# Nanobody mutations against ribosomal protein uL29

The target was large ribosomal subunit protein uL29 from Nitrososphaerota.

Target sequence: MVREVRELREKSVDELRAELDTARIELRNLIIKLSMAGQGENTASIRNLKRRIARISTILKEKELEKK

Starting nanobody, numbered sequentially along the chain: EVQLLESGGGLVQPGGSLRLSCAASGRTSSILYMGWFRQAPGKGREFVATIAWFAGTAYYGDSVKGRFTISRDNSKNTAYLQMNSLRAEDTAVYYCAAARNFFFGSSSESEYDYWGQGTQVTVSS

All structures and binding effects described here came from computation, and none was measured.

## Y33D and A52L

Y33D with A52L rendered the binder far less potent in the prediction. In the starting design, Tyr33 of CDR1 had grazed the target's Glu19 and Thr22, while Ala52 of CDR2 rested against its Glu26. The variant could not be placed reliably, so its contacts were unknown. Aspartate may have been repelled by these glutamates, or leucine may have crowded the space that alanine filled.

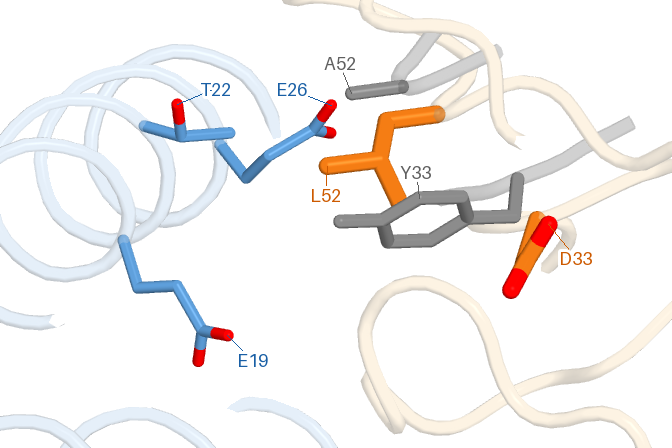
Y33D and A52L near target Glu19, Thr22 and Glu26, with old side chains in gray, new ones in orange and target residues in blue. Dashes in these pictures mark polar contacts in a single prediction; only those that persist from model to model count as bonds in the text.

## S30R, L32S and N101V

S30R, L32S and N101V together were expected to weaken the complex. In CDR1, Ser30 had brushed the target's Leu30 and Leu32 had packed against it; Asn101 of CDR3 had lightly touched target Ser45 and Asn48. No dependable binding geometry emerged. Losing the hydrophobic leucine contact was one plausible cost.

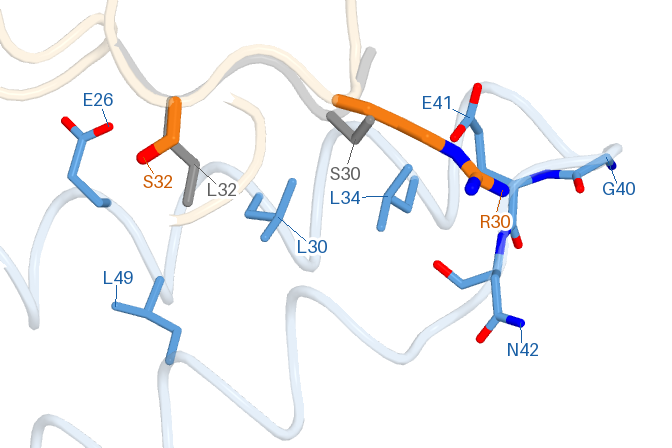
S30R and L32S, overlaid on the earlier design's pose, near target Leu30, Leu34, Glu41 and Asn42.

## R27N and F54L

With R27N and F54L, predicted binding deteriorated sharply versus the running best, still the starting design. Arg27 of CDR1 had only skimmed the target's Glu41. Phe54 of CDR2, however, had lain across target Glu26, Asn29, Leu30 and Lys33, with a backbone hydrogen bond to Glu26. The variant's placement was uncertain, but leucine might have covered that helical surface less well than a flat ring.

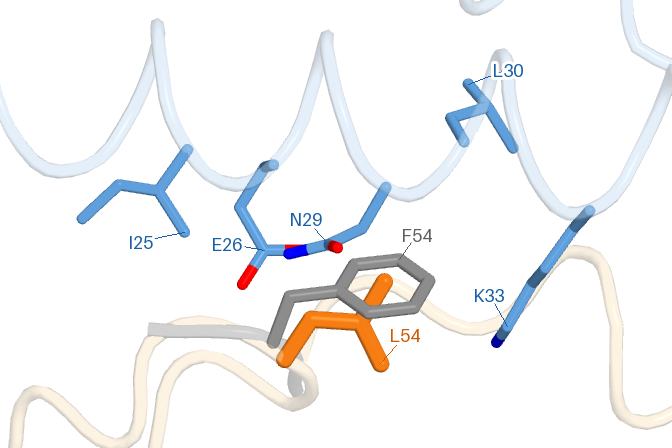
F54L beside target Glu26, Asn29, Leu30 and Lys33.

## F54Q and A55P

Once the binder acquired F54Q and A55P, the modelled complex was much less stable. Next to Phe54, Ala55 had packed against the target's Thr22 and Ile25 and made its own backbone hydrogen bond to Glu26. Again there was no trustworthy pose. Glutamine removed the aromatic surface and proline has no backbone NH to donate, so either could have undermined CDR2's hold.

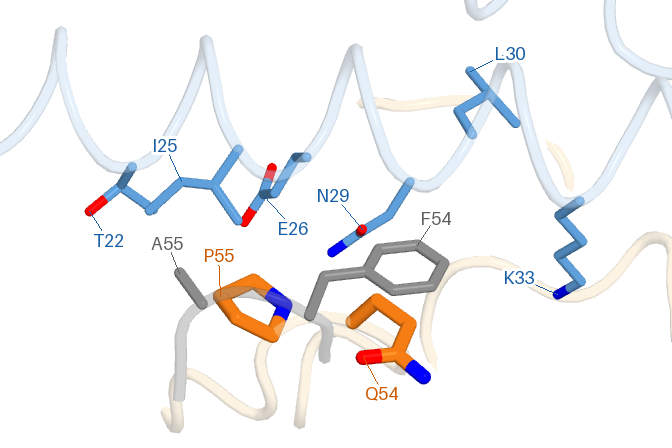
F54Q and A55P beside target Thr22, Ile25, Glu26, Leu30 and Lys33.

## F104G, S108T and E111D

F104G, S108T and E111D, all in CDR3, rendered the binder more potent in the prediction. Phe104 had packed against the target's Leu8, Lys11, Glu15, Leu16 and Glu19, whereas glycine merely brushed Glu19 and Arg52. Binder positions 108 and 111, previously without steady contacts, now reached target Arg3: Thr108 by packing and Asp111 through a salt bridge.

Elsewhere, binder Trp53 and Phe103 gained backbone hydrogen bonds to target Glu26 and Arg52, respectively, and binder Thr57 packed against Thr22. Removing a bulky ring may have let the loops settle, although no mutation was isolated. This variant became the running best.

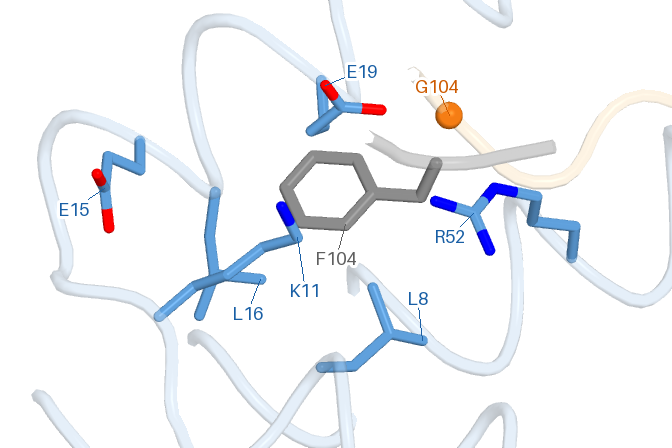
F104G near target Leu8, Lys11, Glu15, Leu16, Glu19 and Arg52.

## R27S, S29R and A55S

R27S, S29R and A55S were expected to weaken the complex. In the running best, binder Arg27 formed a salt bridge with target Glu41, which serine gave up. Arg29 packed against target Lys33 and Ala37, where Ser29 had made only light contact. Binder Ser55 added a hydrogen bond to Glu26 but lost the packing on Thr22, and Trp53 lost its backbone bond to Glu26. The new contacts apparently did not repay these losses.

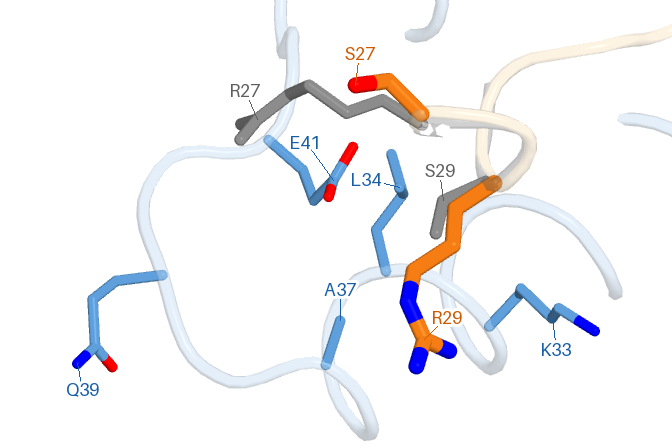
R27S and S29R near target Lys33, Ala37 and Glu41.

## S30T, F54N and F102Q

With S30T, F54N and F102Q, computed binding fell below that of the running best. Thr30 packed against target Leu30 and Leu34, improving on serine's glancing contact. Asn54 hydrogen-bonded to target Glu26 and Lys33 but no longer packed against Leu30 or Lys33. In CDR3, Phe102 had nestled among target Thr22, Ala23, Glu26, Leu49 and Arg52; glutamine retained only Arg52. Extra hydrogen bonds, including one from binder Asn101 to Ser45, seemed a poor exchange for aromatic packing.

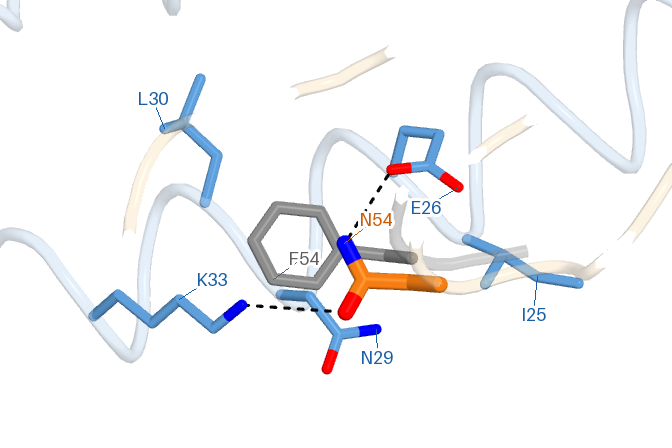
F54N beside target Glu26, Asn29, Leu30 and Lys33.

## S30T and G104A

When the binder acquired S30T and G104A, the predicted complex was less stable. Each added a methyl group, yet both positions still only grazed the target, Thr30 near Leu30, Leu34 and Ser45, and Ala104 near Lys11, Glu19 and Arg52. Binder Tyr59 lost a hydrogen bond to target Glu19. Glycine's flexibility may have mattered, but the direct contacts explained little.

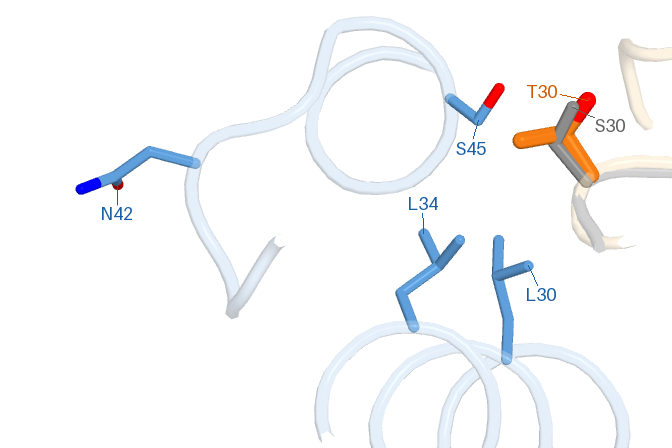
S30T near target Leu30, Leu34 and Ser45.

## Y33N and F103I

Y33N with F103I rendered the binder more potent in the model. Binder position 33 had no steady target contact before or after, and Ile103 lost the backbone hydrogen bond that Phe103 had made to target Arg52. At target Glu19, binder Phe102 gained packing while Tyr59 lost both its packing and its hydrogen bond. These contacts did not account for the improvement, which may have come from loop shape. Both mutations were carried into the new running best.

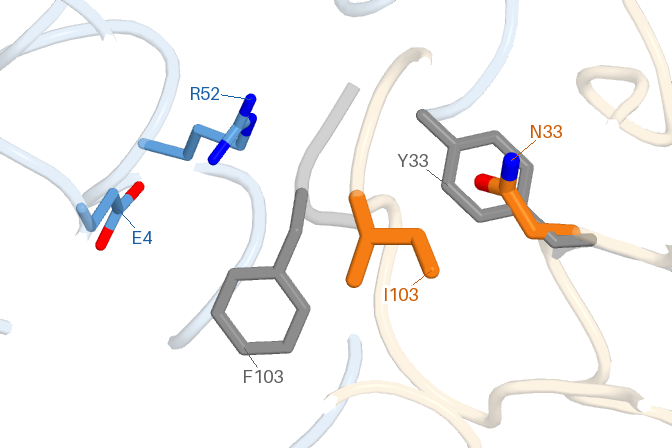
Y33N and F103I, shown with target Glu4 and Arg52.

## T57Y and I103V

T57Y and I103V were expected to leave the complex about unchanged. Thr57 of CDR2 had packed against and hydrogen-bonded to target Thr22; the longer tyrosine lay against Ala18 instead. Val103 brushed target Arg52, where isoleucine had no steady contact. The hydrogen bond from position 57 thus appeared replaceable. Neither mutation was kept.

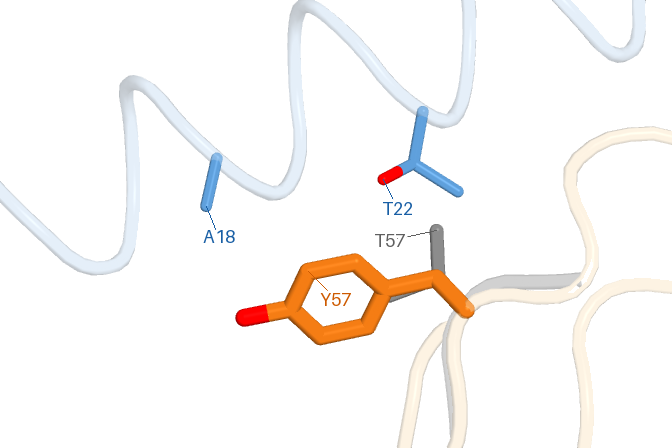
T57Y beside target Ala18 and Thr22.

## S29Y, I103D and T108W

With S29Y, I103D and T108W, predicted binding deteriorated greatly. Binder Ser29 had packed against target Lys33, while Ile103 and Thr108 had no steady contacts in the running best. The variant had no reliable placement. A large ring might have crowded CDR1, or the charge and bulk added to CDR3 might have altered its shape.

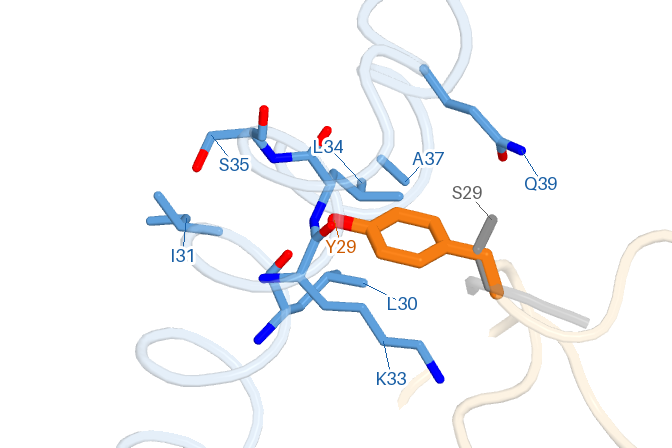
S29Y, overlaid on the earlier design's pose, near target Leu30, Lys33, Leu34 and Ala37.

## L32F, F54L and N101D

After the binder acquired L32F, F54L and N101D, the modelled complex was less stable. Phe32 kept leucine's contact with target Leu30 and also reached Ser45. Leu54 added a backbone hydrogen bond to target Asn29 but let go of Lys33. Asp101 lost asparagine's hydrogen bond to target Asn48, perhaps because a carboxylate cannot donate one.

Nearby, binder Ala52 and Trp53 lost their contacts with Glu26, Ala55 moved from Thr22 toward Glu26, and Tyr59 gained contacts with Glu19 and Thr22. CDR2 seemed to have settled less favorably.

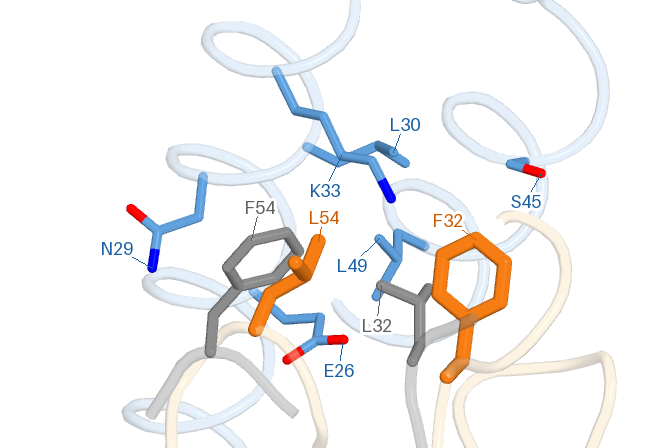
L32F and F54L near target Asn29, Leu30, Lys33 and Ser45.

## S29W and A52R

S29W with A52R rendered the binder far less potent in the prediction. Trp29 extended serine's contact with target Lys33 to Leu34, Ala37 and Gln39. Where alanine had rested against Glu26, the binder's new arginine formed salt bridges with Glu19 and Glu26, but also approached the like charge of the target's own Arg52.

The binder shifted, with CDR1 moving toward target Ser45. Its Leu32 left Leu30, and Trp53 and Phe54 lost their backbone bonds to Glu26. The large side chains probably gained their contacts by displacing more valuable ones.

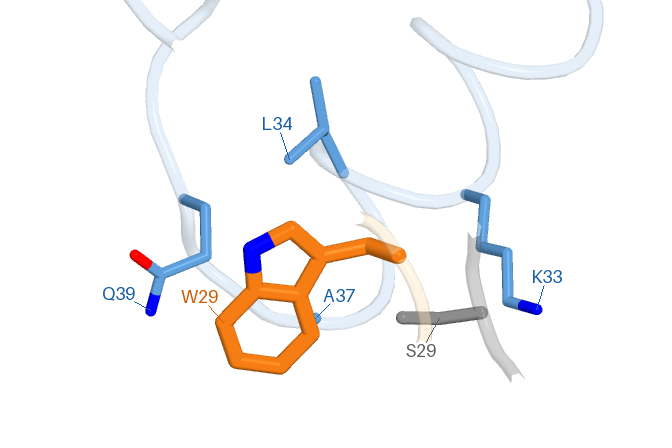
S29W beside target Lys33, Leu34, Ala37 and Gln39.

## N101Q and T108I

N101Q and T108I were expected to leave the complex essentially unchanged. The longer Gln101 lost asparagine's hydrogen bond to target Asn48, while Ile108 packed against target Arg3, which threonine had not steadily touched in the running best. The effects may have cancelled, or both may have been small. The running best was retained.

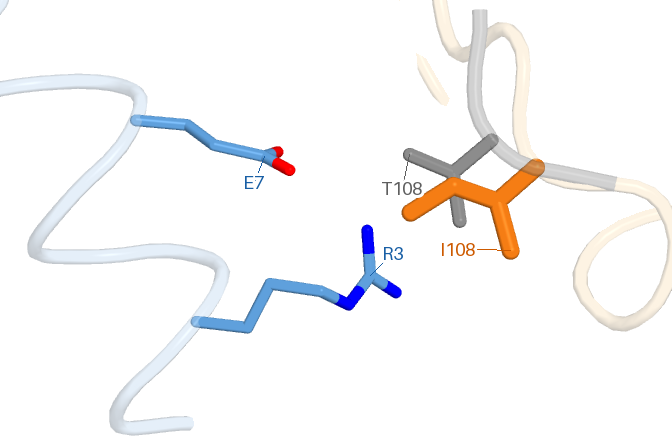
T108I near target Arg3 and Glu7.

## F54L and G104F

With F54L and G104F, computed binding fell far below that of the running best. Leu54 again gained a backbone bond to target Asn29 and lost the packing on Lys33. The restored Phe104 packed against target Glu19 and Thr22, where glycine had only brushed Glu19. Although binder Ser29 gained a backbone bond to Lys33, Ala52 lost contact with Glu26, Ala55 with Thr22, and Phe102 with Glu19. The ring at 104 may have competed with its neighbors for the same surface.

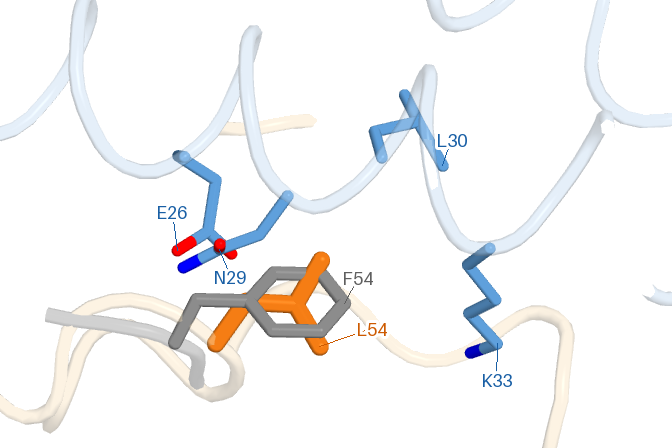
F54L beside target Glu26, Asn29, Leu30 and Lys33.

## S30R, F54A and R100K

When the binder acquired S30R, F54A and R100K, the predicted complex was much less stable. Arg30, like serine, made only glancing contacts, now with target Glu41 and Asn42. Lys100 in CDR3 preserved arginine's backbone bond to target Ser45. Ala54 kept its backbone bond to Glu26 but could not reach Leu30 or Lys33, and binder Ala52 lost its packing on Glu26. The missing ring was the likeliest cause, since every variant that replaced Phe54 fared worse, though always alongside other mutations.

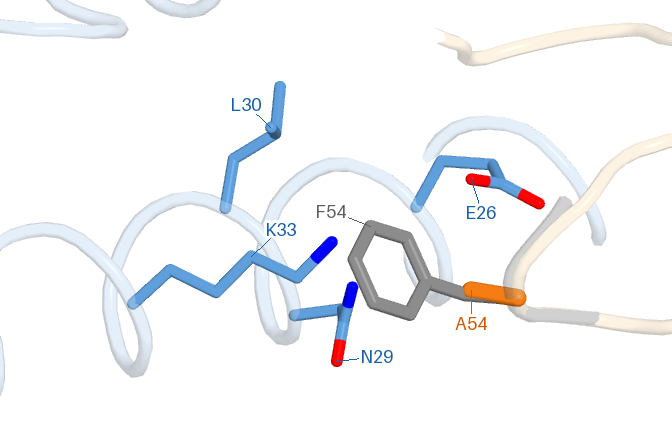
F54A beside target Glu26, Asn29, Leu30 and Lys33.

## T57I and F102Y

T57I with F102Y rendered the binder more potent in the prediction. Ile57 gave up threonine's hydrogen bond to target Thr22 but still packed there. Tyr102 kept the ring against target Thr22, Ala23, Glu26 and Leu49, added packing on Arg52, and hydrogen-bonded to Glu19. Binder Tyr59 also regained its bond to Glu19, while Ala55 lost contact with Thr22. Tyrosine plausibly suited this site by supplying a hydroxyl without sacrificing the ring, though Ile57 may have contributed too. Both mutations were kept.

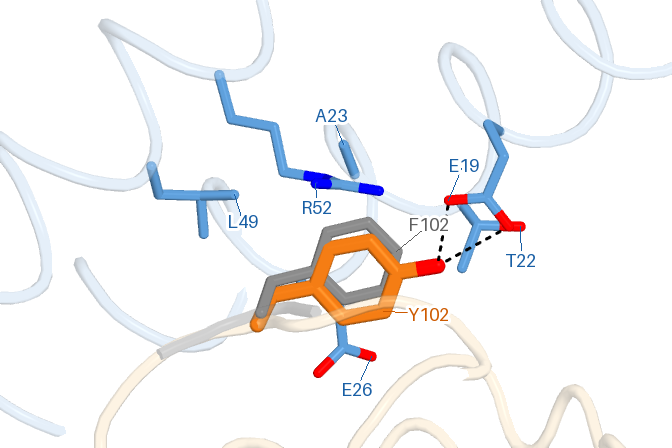
F102Y among target Glu19, Thr22, Ala23, Glu26, Leu49 and Arg52.

## The final design

That variant was the best overall, combining Y33N, T57I, F102Y, F103I, F104G, S108T and E111D. It was predicted to bind far better than the starting design, with a confidently modelled interface.

Final sequence: EVQLLESGGGLVQPGGSLRLSCAASGRTSSILNMGWFRQAPGKGREFVATIAWFAGIAYYGDSVKGRFTISRDNSKNTAYLQMNSLRAEDTAVYYCAAARNYIGGSSTESDYDYWGQGTQVTVSS

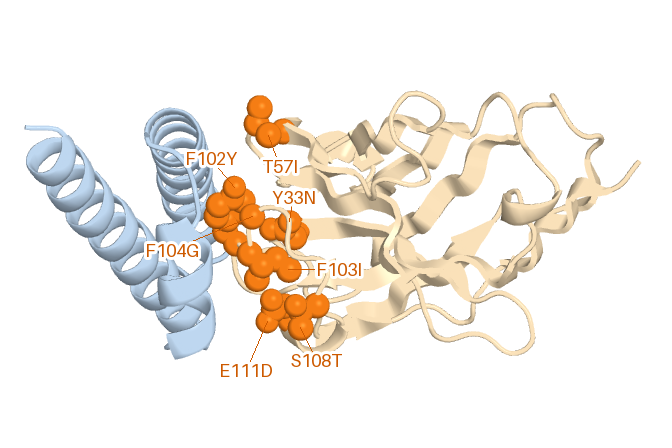
The final complex, with the target in pale blue, the binder in pale orange and side chains that differ from the start as orange spheres.

## What the target wanted from a binder

The predictions favored aromatic rings at two binder positions: Phe54 across target Glu26, Asn29, Leu30 and Lys33, and Tyr102 between the helices bearing Thr22 and Leu49, within hydrogen-bonding reach of Glu19. They also favored a CDR2 whose backbone at 53 to 55 bonded to target Glu26, with small alanines at 52 and 55.

Around this core, the best model placed hydrophobic Leu32 and Ile57 against target Leu30 and Thr22, a small Ser29 against Lys33, and Tyr59 at Glu19. In CDR3, Asn101 hydrogen-bonded to target Asn48, Thr108 packed against Arg3, and Arg100 and Asp111 met opposite charges at Glu41 and Arg3. Glycine was preferred at 104, while 57, 101 and 108 tolerated some change.

The predictions disfavored variants that replaced Phe54, removed the ring at 102, put proline at 55, or added bulk at 29, 52 or 104. Because mutations always came in groups, these preferences remained inferences. Overall, new contacts tended not to help when they came at the expense of aromatic packing or CDR2's hold on target Glu26.